Scientist: Our starting design is a 94-residue helical minibinder against TsaB, the dimerization subunit of the tRNA threonylcarbamoyltransferase complex, from candidate-phyla bacteria.

Target: MYLGLRTDSPVVEMYLYSVDGERIAFAEWRADRGMAKGLLLHIETFLKTHEAEFTLLKGVFVFAGPGSFTGLRIGITVANALSYSLSVPVVGACGDDIWAADCVSRLQRGKNDRVVVPFYGAAPRITQPKK

Starting binder: DEDEEEELKELYRKVKKLEKKSKKAPDDEDELEEIISEVFDIFIEFYSLMENNPPKFKKYMPNLVYFFFKVLSGKKSTDELKDKAEKKFDEDFQ

Predicted complex (target, then binder):
């Protein structure tokens, strides 16, 4: 299974994918100012709800930005630490529409960023959305 | 290299300071956010240094991961994830 995290806003997104690339589960948690303390426990609960646990993970993916400075750092740090502790690859992606599917595809191809770093940027995105 | 060892020691002192800070106000969310932000910076620096001299840095990496999970999760999942990080270190270097 692959675990995905997105923490660029007060609403945390959690993703669970099969190694075949199918989305098993998705959940949101409105963390607001409680993200730092609550994130790992919410991930554990999310996994348990879907009859999974950390030891079943084959990879982790995380949204790398753009987004809030603090939120991105929390989510990316959790992803990097899980990757180290569980000895699984970690990949990151920026942007919006296909970021999760892109990460899953890279994990399926055996890619490993080893350490994801955030893109905080106020600069233009790779693709600008229409209004 | 000796310069990298001094950087490692300075990073580890920062971790010890953050550990003391977290014990003073364990339920202060604003302080926890600051601590996590500093842990993120330390984690990135350790990871970069670790790639150059793995045996010397890898004894510190499980402790950093342990501290990070302890700050984030409280009691229950911290010990399990720490044990796995220590096993990973042993497997990689024994």

How does it sit?

Colleague: All structures and binding outcomes here are computed, not measured. The binder's helix 2 lies along the target helix bearing Arg73 and Thr77. From helix 3, Phe68 and Phe69 cover target Ala81, and Val65 meets Tyr84. Leu81 on helix 4 rests against target Leu40, Phe54 and Leu82.

Scientist: What happens with L32I and F40N, both in helix 2?

Colleague: The pair is predicted to boost binding and becomes the parent. Ile32 keeps leucine's contact with target Lys37 and adds Ala36. Phe40 lay across target Arg73, Ile76, Thr77 and Pro118, whereas the smaller Asn40 hydrogen-bonds to Thr77. A polar partner may suit that threonine, but neither mutation is tested alone.

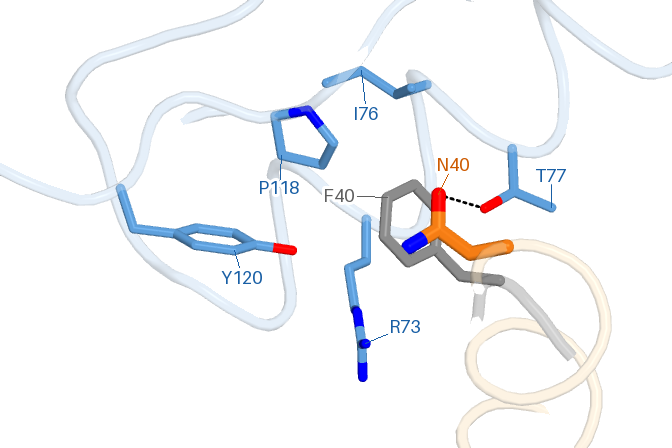
F40N, with the old side chain in gray, the new one in orange, and target Arg73, Ile76, Thr77, Pro118 and Tyr120 in blue. These views use one predicted model apiece and draw its polar contacts as dashes; the text follows the consensus of the predictions, so the two can differ.

Scientist: And E29Y with Y47D?

Colleague: Predicted binding is much weaker. Binder Glu29 hydrogen-bonds to the backbone of target Met35, Ala36 and Lys37, as a carboxylate often does at the start of a helix. Tyr29 only grazes Arg33, and binder Asp27 loses its bond to Lys37. Asp47 gains a salt bridge with target Arg114, so I suspect the lost hydrogen bonds, though either mutation could contribute.

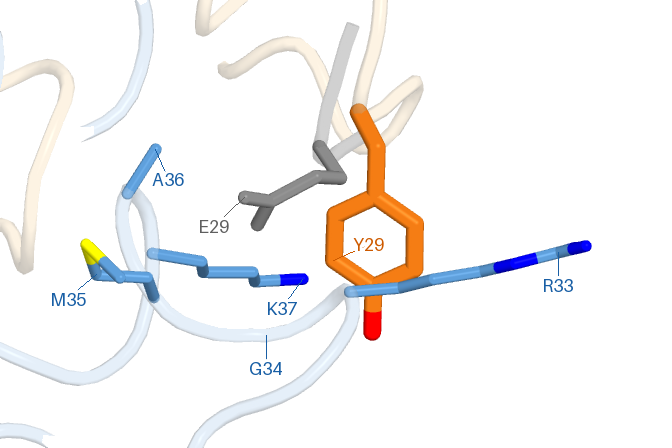
E29Y beside target Arg33, Gly34, Met35, Ala36 and Lys37.

Scientist: How about Y47K with K84A?

Colleague: This step scores above the parent and is carried forward. Where Tyr47 leaned on target Arg114 and Val115, Lys47 hydrogen-bonds to the backbone of Asp113 and Val115, plausibly because its amine suits exposed carbonyls. In helix 4, Ala84 gives up lysine's contact with target Thr55, and binder Glu80 now bonds there. Binder Met50 also reaches Tyr84, while Asp41 loses its salt bridge to Arg73. The credit can't be divided.

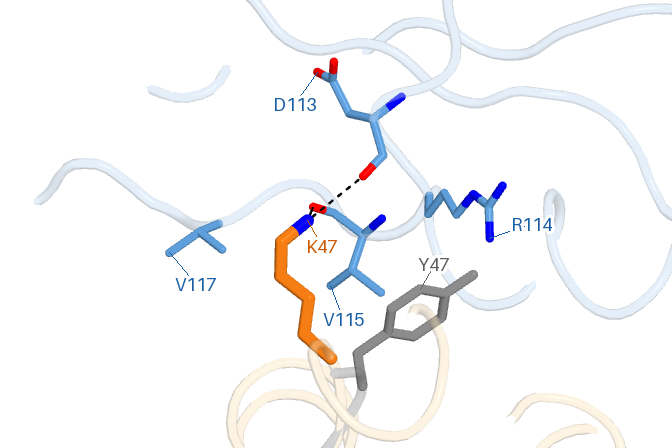
Y47K with target Asp113, Arg114, Val115 and Val117.

Scientist: What do E80R and K88S do in helix 4?

Colleague: They are predicted to diminish binding. Arg80 replaces a like-charge approach to target Glu53 with a salt bridge, but loses Glu80's packing and hydrogen bonds at Phe54 and Thr55, which may matter more. Ser88 keeps lysine's bond to target Ser87 but no longer rests on Tyr84.

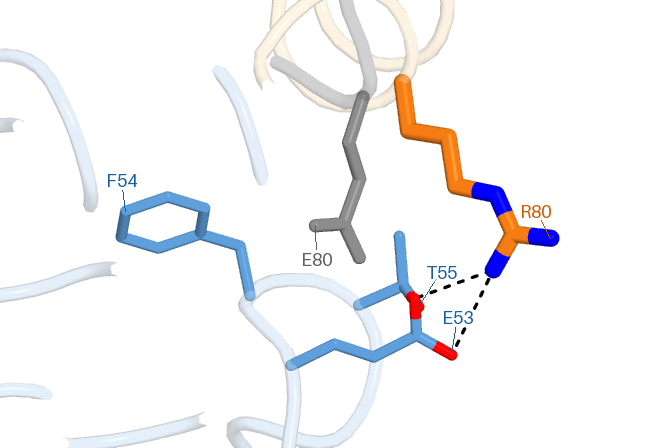
E80R near target Glu53, Phe54 and Thr55.

Scientist: And I36A together with K88E?

Colleague: The calculation strongly disfavors them. Binder Ile36 packs against target Ala36, Ile74 and Thr77. Alanine makes just a backbone hydrogen bond to Thr77, probably leaving a hydrophobic gap. Glu88 still bonds to Ser87 but lets go of Tyr84, so it may share the blame.

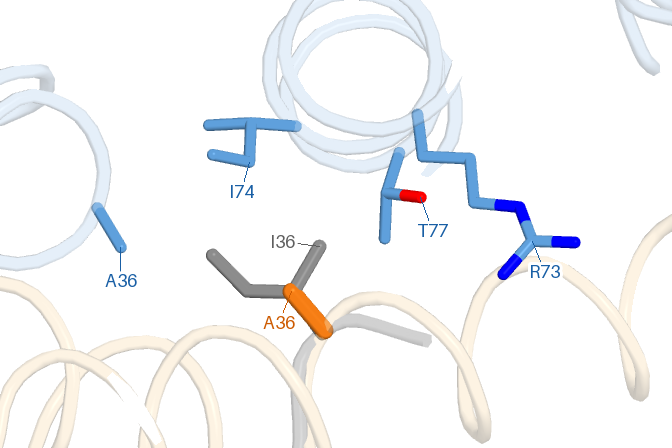
I36A among target Ala36, Arg73, Ile74 and Thr77.

Scientist: What about I36N with K47Y?

Colleague: That scores far below the parent. The variant has no reliable modelled pose, so its contacts are unknown. Asparagine puts a polar group where binder Ile36 meets Ile74, and tyrosine removes the amine that reaches the target backbone. Either could be costly.

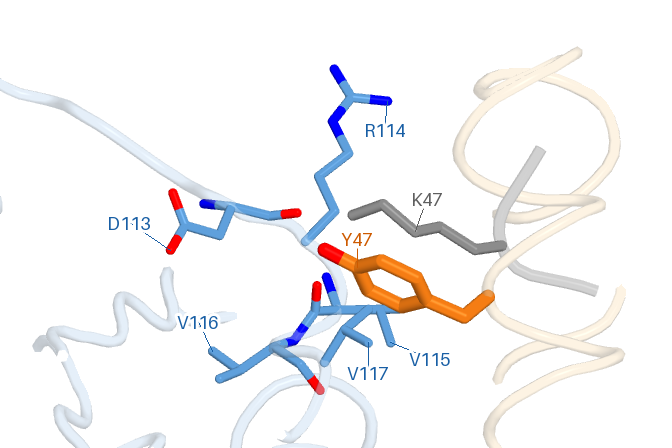
K47Y laid onto the parent's pose, with target residues Asp113 through Val117.

Scientist: How does V65T in helix 3 fare?

Colleague: Predicted binding is essentially unchanged, so the parent stays. Threonine has valine's branched shape and touches the same target Ala81 and Tyr84, which suggests this spot tolerates a hydroxyl.

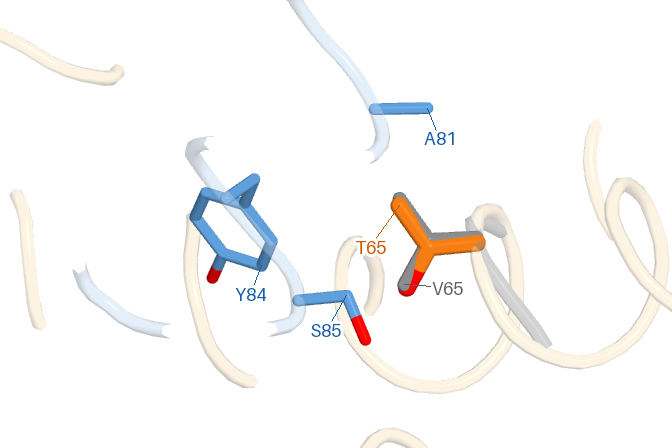
V65T against target Ala81, Tyr84 and Ser85.

Scientist: And E33V in helix 2?

Colleague: It scores level with the parent and isn't kept. Valine retains glutamate's contact with target Thr70 and drops Ala36. The charge seems dispensable here.

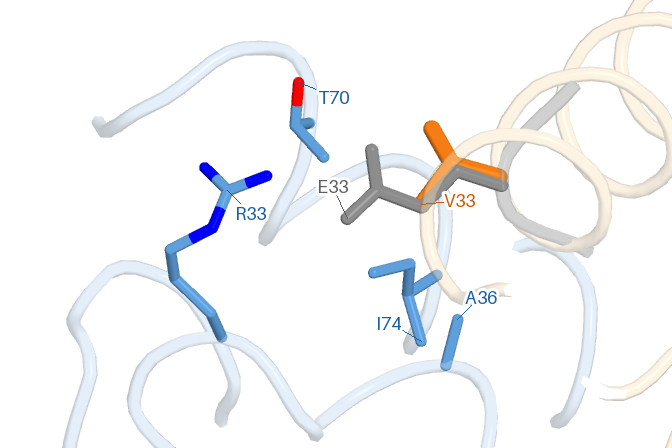
E33V with target Arg33, Ala36, Thr70 and Ile74.

Scientist: What if E33L comes with S37Y?

Colleague: The calculation has no real preference, and the parent stands. Leu33 adds target Ile74 to glutamate's contacts. Tyr37 still lies against Arg73 but hydrogen-bonds to Thr70, where serine bonded to Arg73. Binder Met50 and Lys88 slip off Tyr84, so gains and losses may cancel.

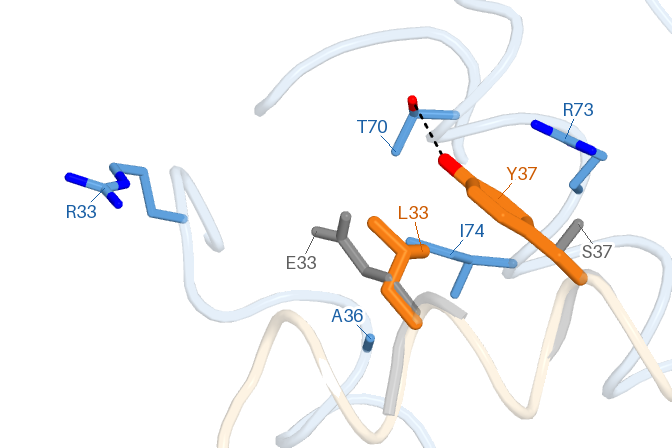
E33L and S37Y facing target Arg33, Ala36, Thr70, Arg73 and Ile74.

Scientist: What comes of E51K and T78Y?

Colleague: Predicted binding holds about steady, and neither is adopted. Binder position 51 only skims target Arg114 with either charge. In the loop before helix 4, Thr78 hardly reaches target Glu44, while Tyr78 bonds to it and packs against Leu40 and Phe54. However, binder Glu80 loses its bonds to Thr55, perhaps offsetting that.

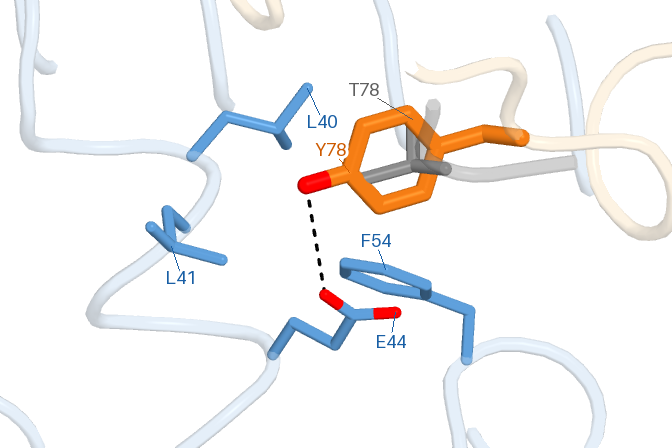
T78Y beside target Leu40, Leu41, Glu44 and Phe54.

Scientist: And I36V on its own?

Colleague: It scores about the same, leaving isoleucine in place. Valine still covers target Ile74 and Thr77, trading Ala36 for Arg73. Set beside the alanine and asparagine steps, this suggests that a branched hydrophobic side chain suits the position.

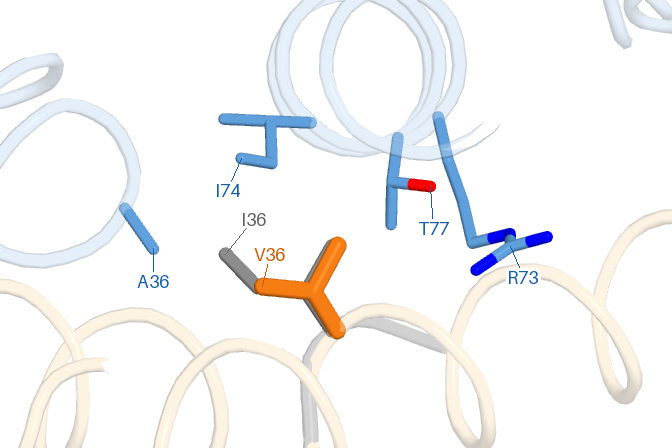
I36V with target Ala36, Arg73, Ile74 and Thr77.

Scientist: How about E51L with E80R?

Colleague: The combination is disfavored by the calculation. Leu51 packs on target Arg114, which glutamate only brushed. Arg80 again gains Glu53 at the expense of Phe54 and Thr55. Both steps containing E80R score lower, which points to that trade without isolating it.

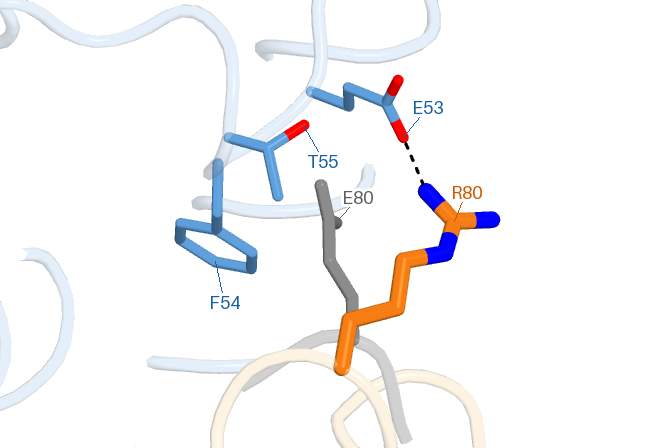
E80R alongside target Glu53, Phe54 and Thr55.

Scientist: What does P62A do in helix 3?

Colleague: Predicted binding is stronger, and this becomes the parent. The contacts don't explain it: proline rested on target Tyr84, alanine scarcely touches it, and binder Lys47 loses its bond to Asp113. Removing a rigid proline may let the helix settle better, but that is conjecture.

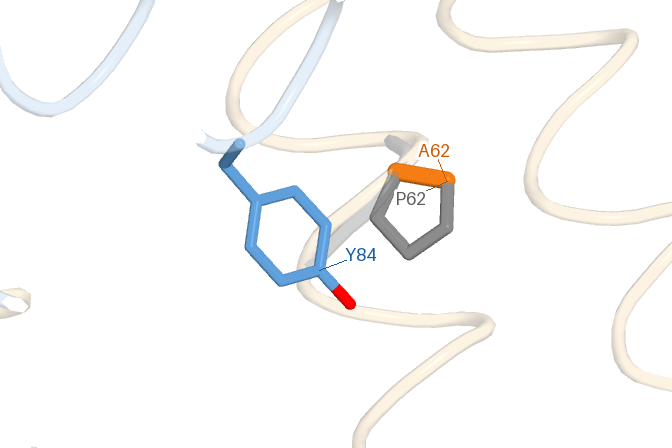
P62A next to target Tyr84.

Scientist: And E2P with D92E?

Colleague: They make no appreciable difference to predicted binding and aren't retained. These positions lie near the binder's ends, with no lasting target contact before or after.

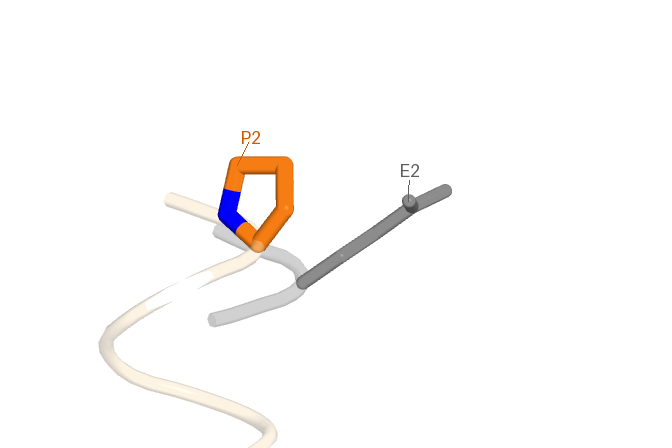
E2P, with no target residue near enough to draw.

Scientist: What about D27E with K47F?

Colleague: They are predicted to diminish binding sharply. In the loop before helix 2, Asp27 makes a backbone hydrogen bond with target Lys37, which Glu27 only grazes. Phe47 packs against Tyr84, Arg114 and Val115 but cannot make lysine's bond to the Val115 backbone, and binder Met50 loses Tyr84 and Val115. The added packing seems not to repay those losses, though the mutations aren't separated.

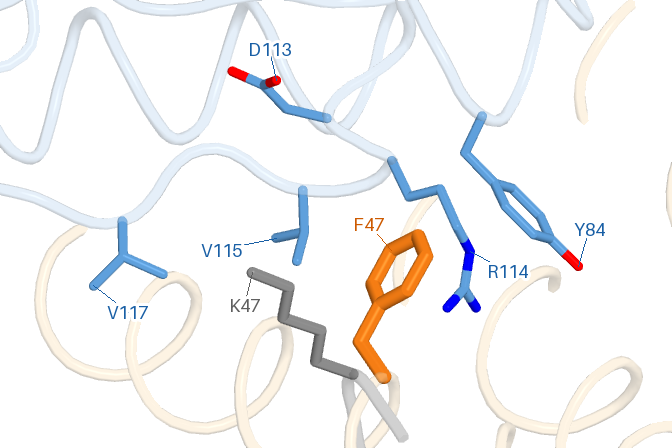
K47F with target Tyr84, Asp113, Arg114, Val115 and Val117.

Scientist: How does N63K in helix 3 do?

Colleague: It scores on a par with the parent, which stays. Neither side chain has a steady target contact, so the added charge probably has little to act on.

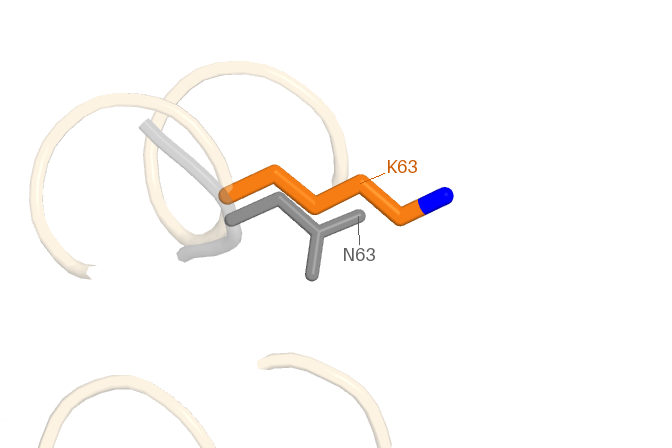
N63K, with no target residue within drawing range.

Scientist: And A84I in helix 4?

Colleague: The calculation is indifferent, so alanine remains. Isoleucine packs against target Thr55 and Leu86, where alanine only brushed Ser85 and Leu86. Extra bulk here apparently adds little.

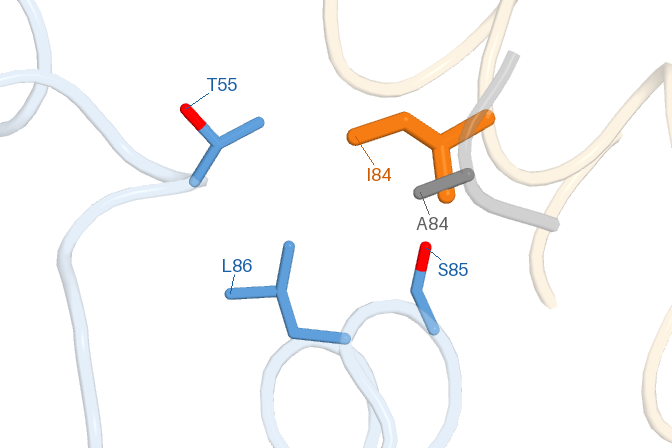
A84I against target Thr55, Ser85 and Leu86.

Scientist: Which design is best overall?

Colleague: The one carrying L32I, F40N, Y47K, P62A and K84A. Its predicted binding is far stronger than the starting design's, and its modelled interface is confident.

Final binder: DEDEEEELKELYRKVKKLEKKSKKAPDDEDEIEEIISEVNDIFIEFKSLMENNPPKFKKYMANLVYFFFKVLSGKKSTDELKDAAEKKFDEDFQ

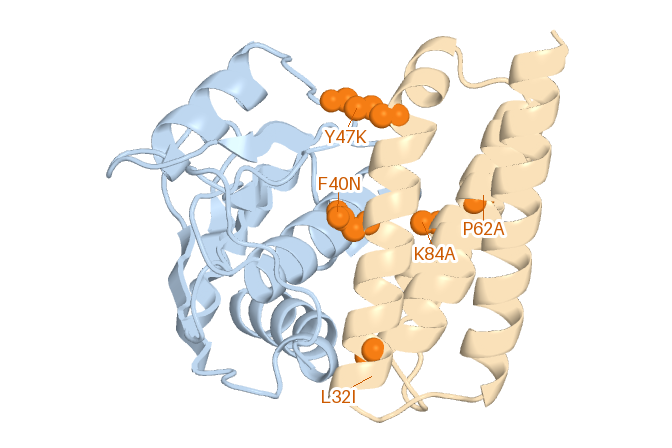
The final complex, with the target in pale blue, the binder in pale orange and side chains that differ from the start as orange spheres.

Scientist: So what does this target want from a binder?

Colleague: The predictions favor a hydrophobic center held by hydrogen bonds, often to the target's backbone. The center has isoleucine or valine at binder position 36, against target Ile74 and Thr77. Binder Phe43, Phe68 and Phe69 surround target Ala81, and Leu81 meets Leu40 and Phe54, though these go untested. Around them, the favored design has Asp27 and Glu29 at target Met35 through Lys37, Asn40 at Thr77, Lys47 at Val115, and Glu80 at Phe54. Alanine is favored over proline at binder position 62, while 33, 63, 65 and 84 tolerate the replacements tried.

The calculation argues against a tiny or polar residue at binder position 36, and against giving up backbone hydrogen bonds for an aromatic ring at 29 or 47 or a salt bridge at 80. Those cautions come from paired mutations, so they are less certain for any single position.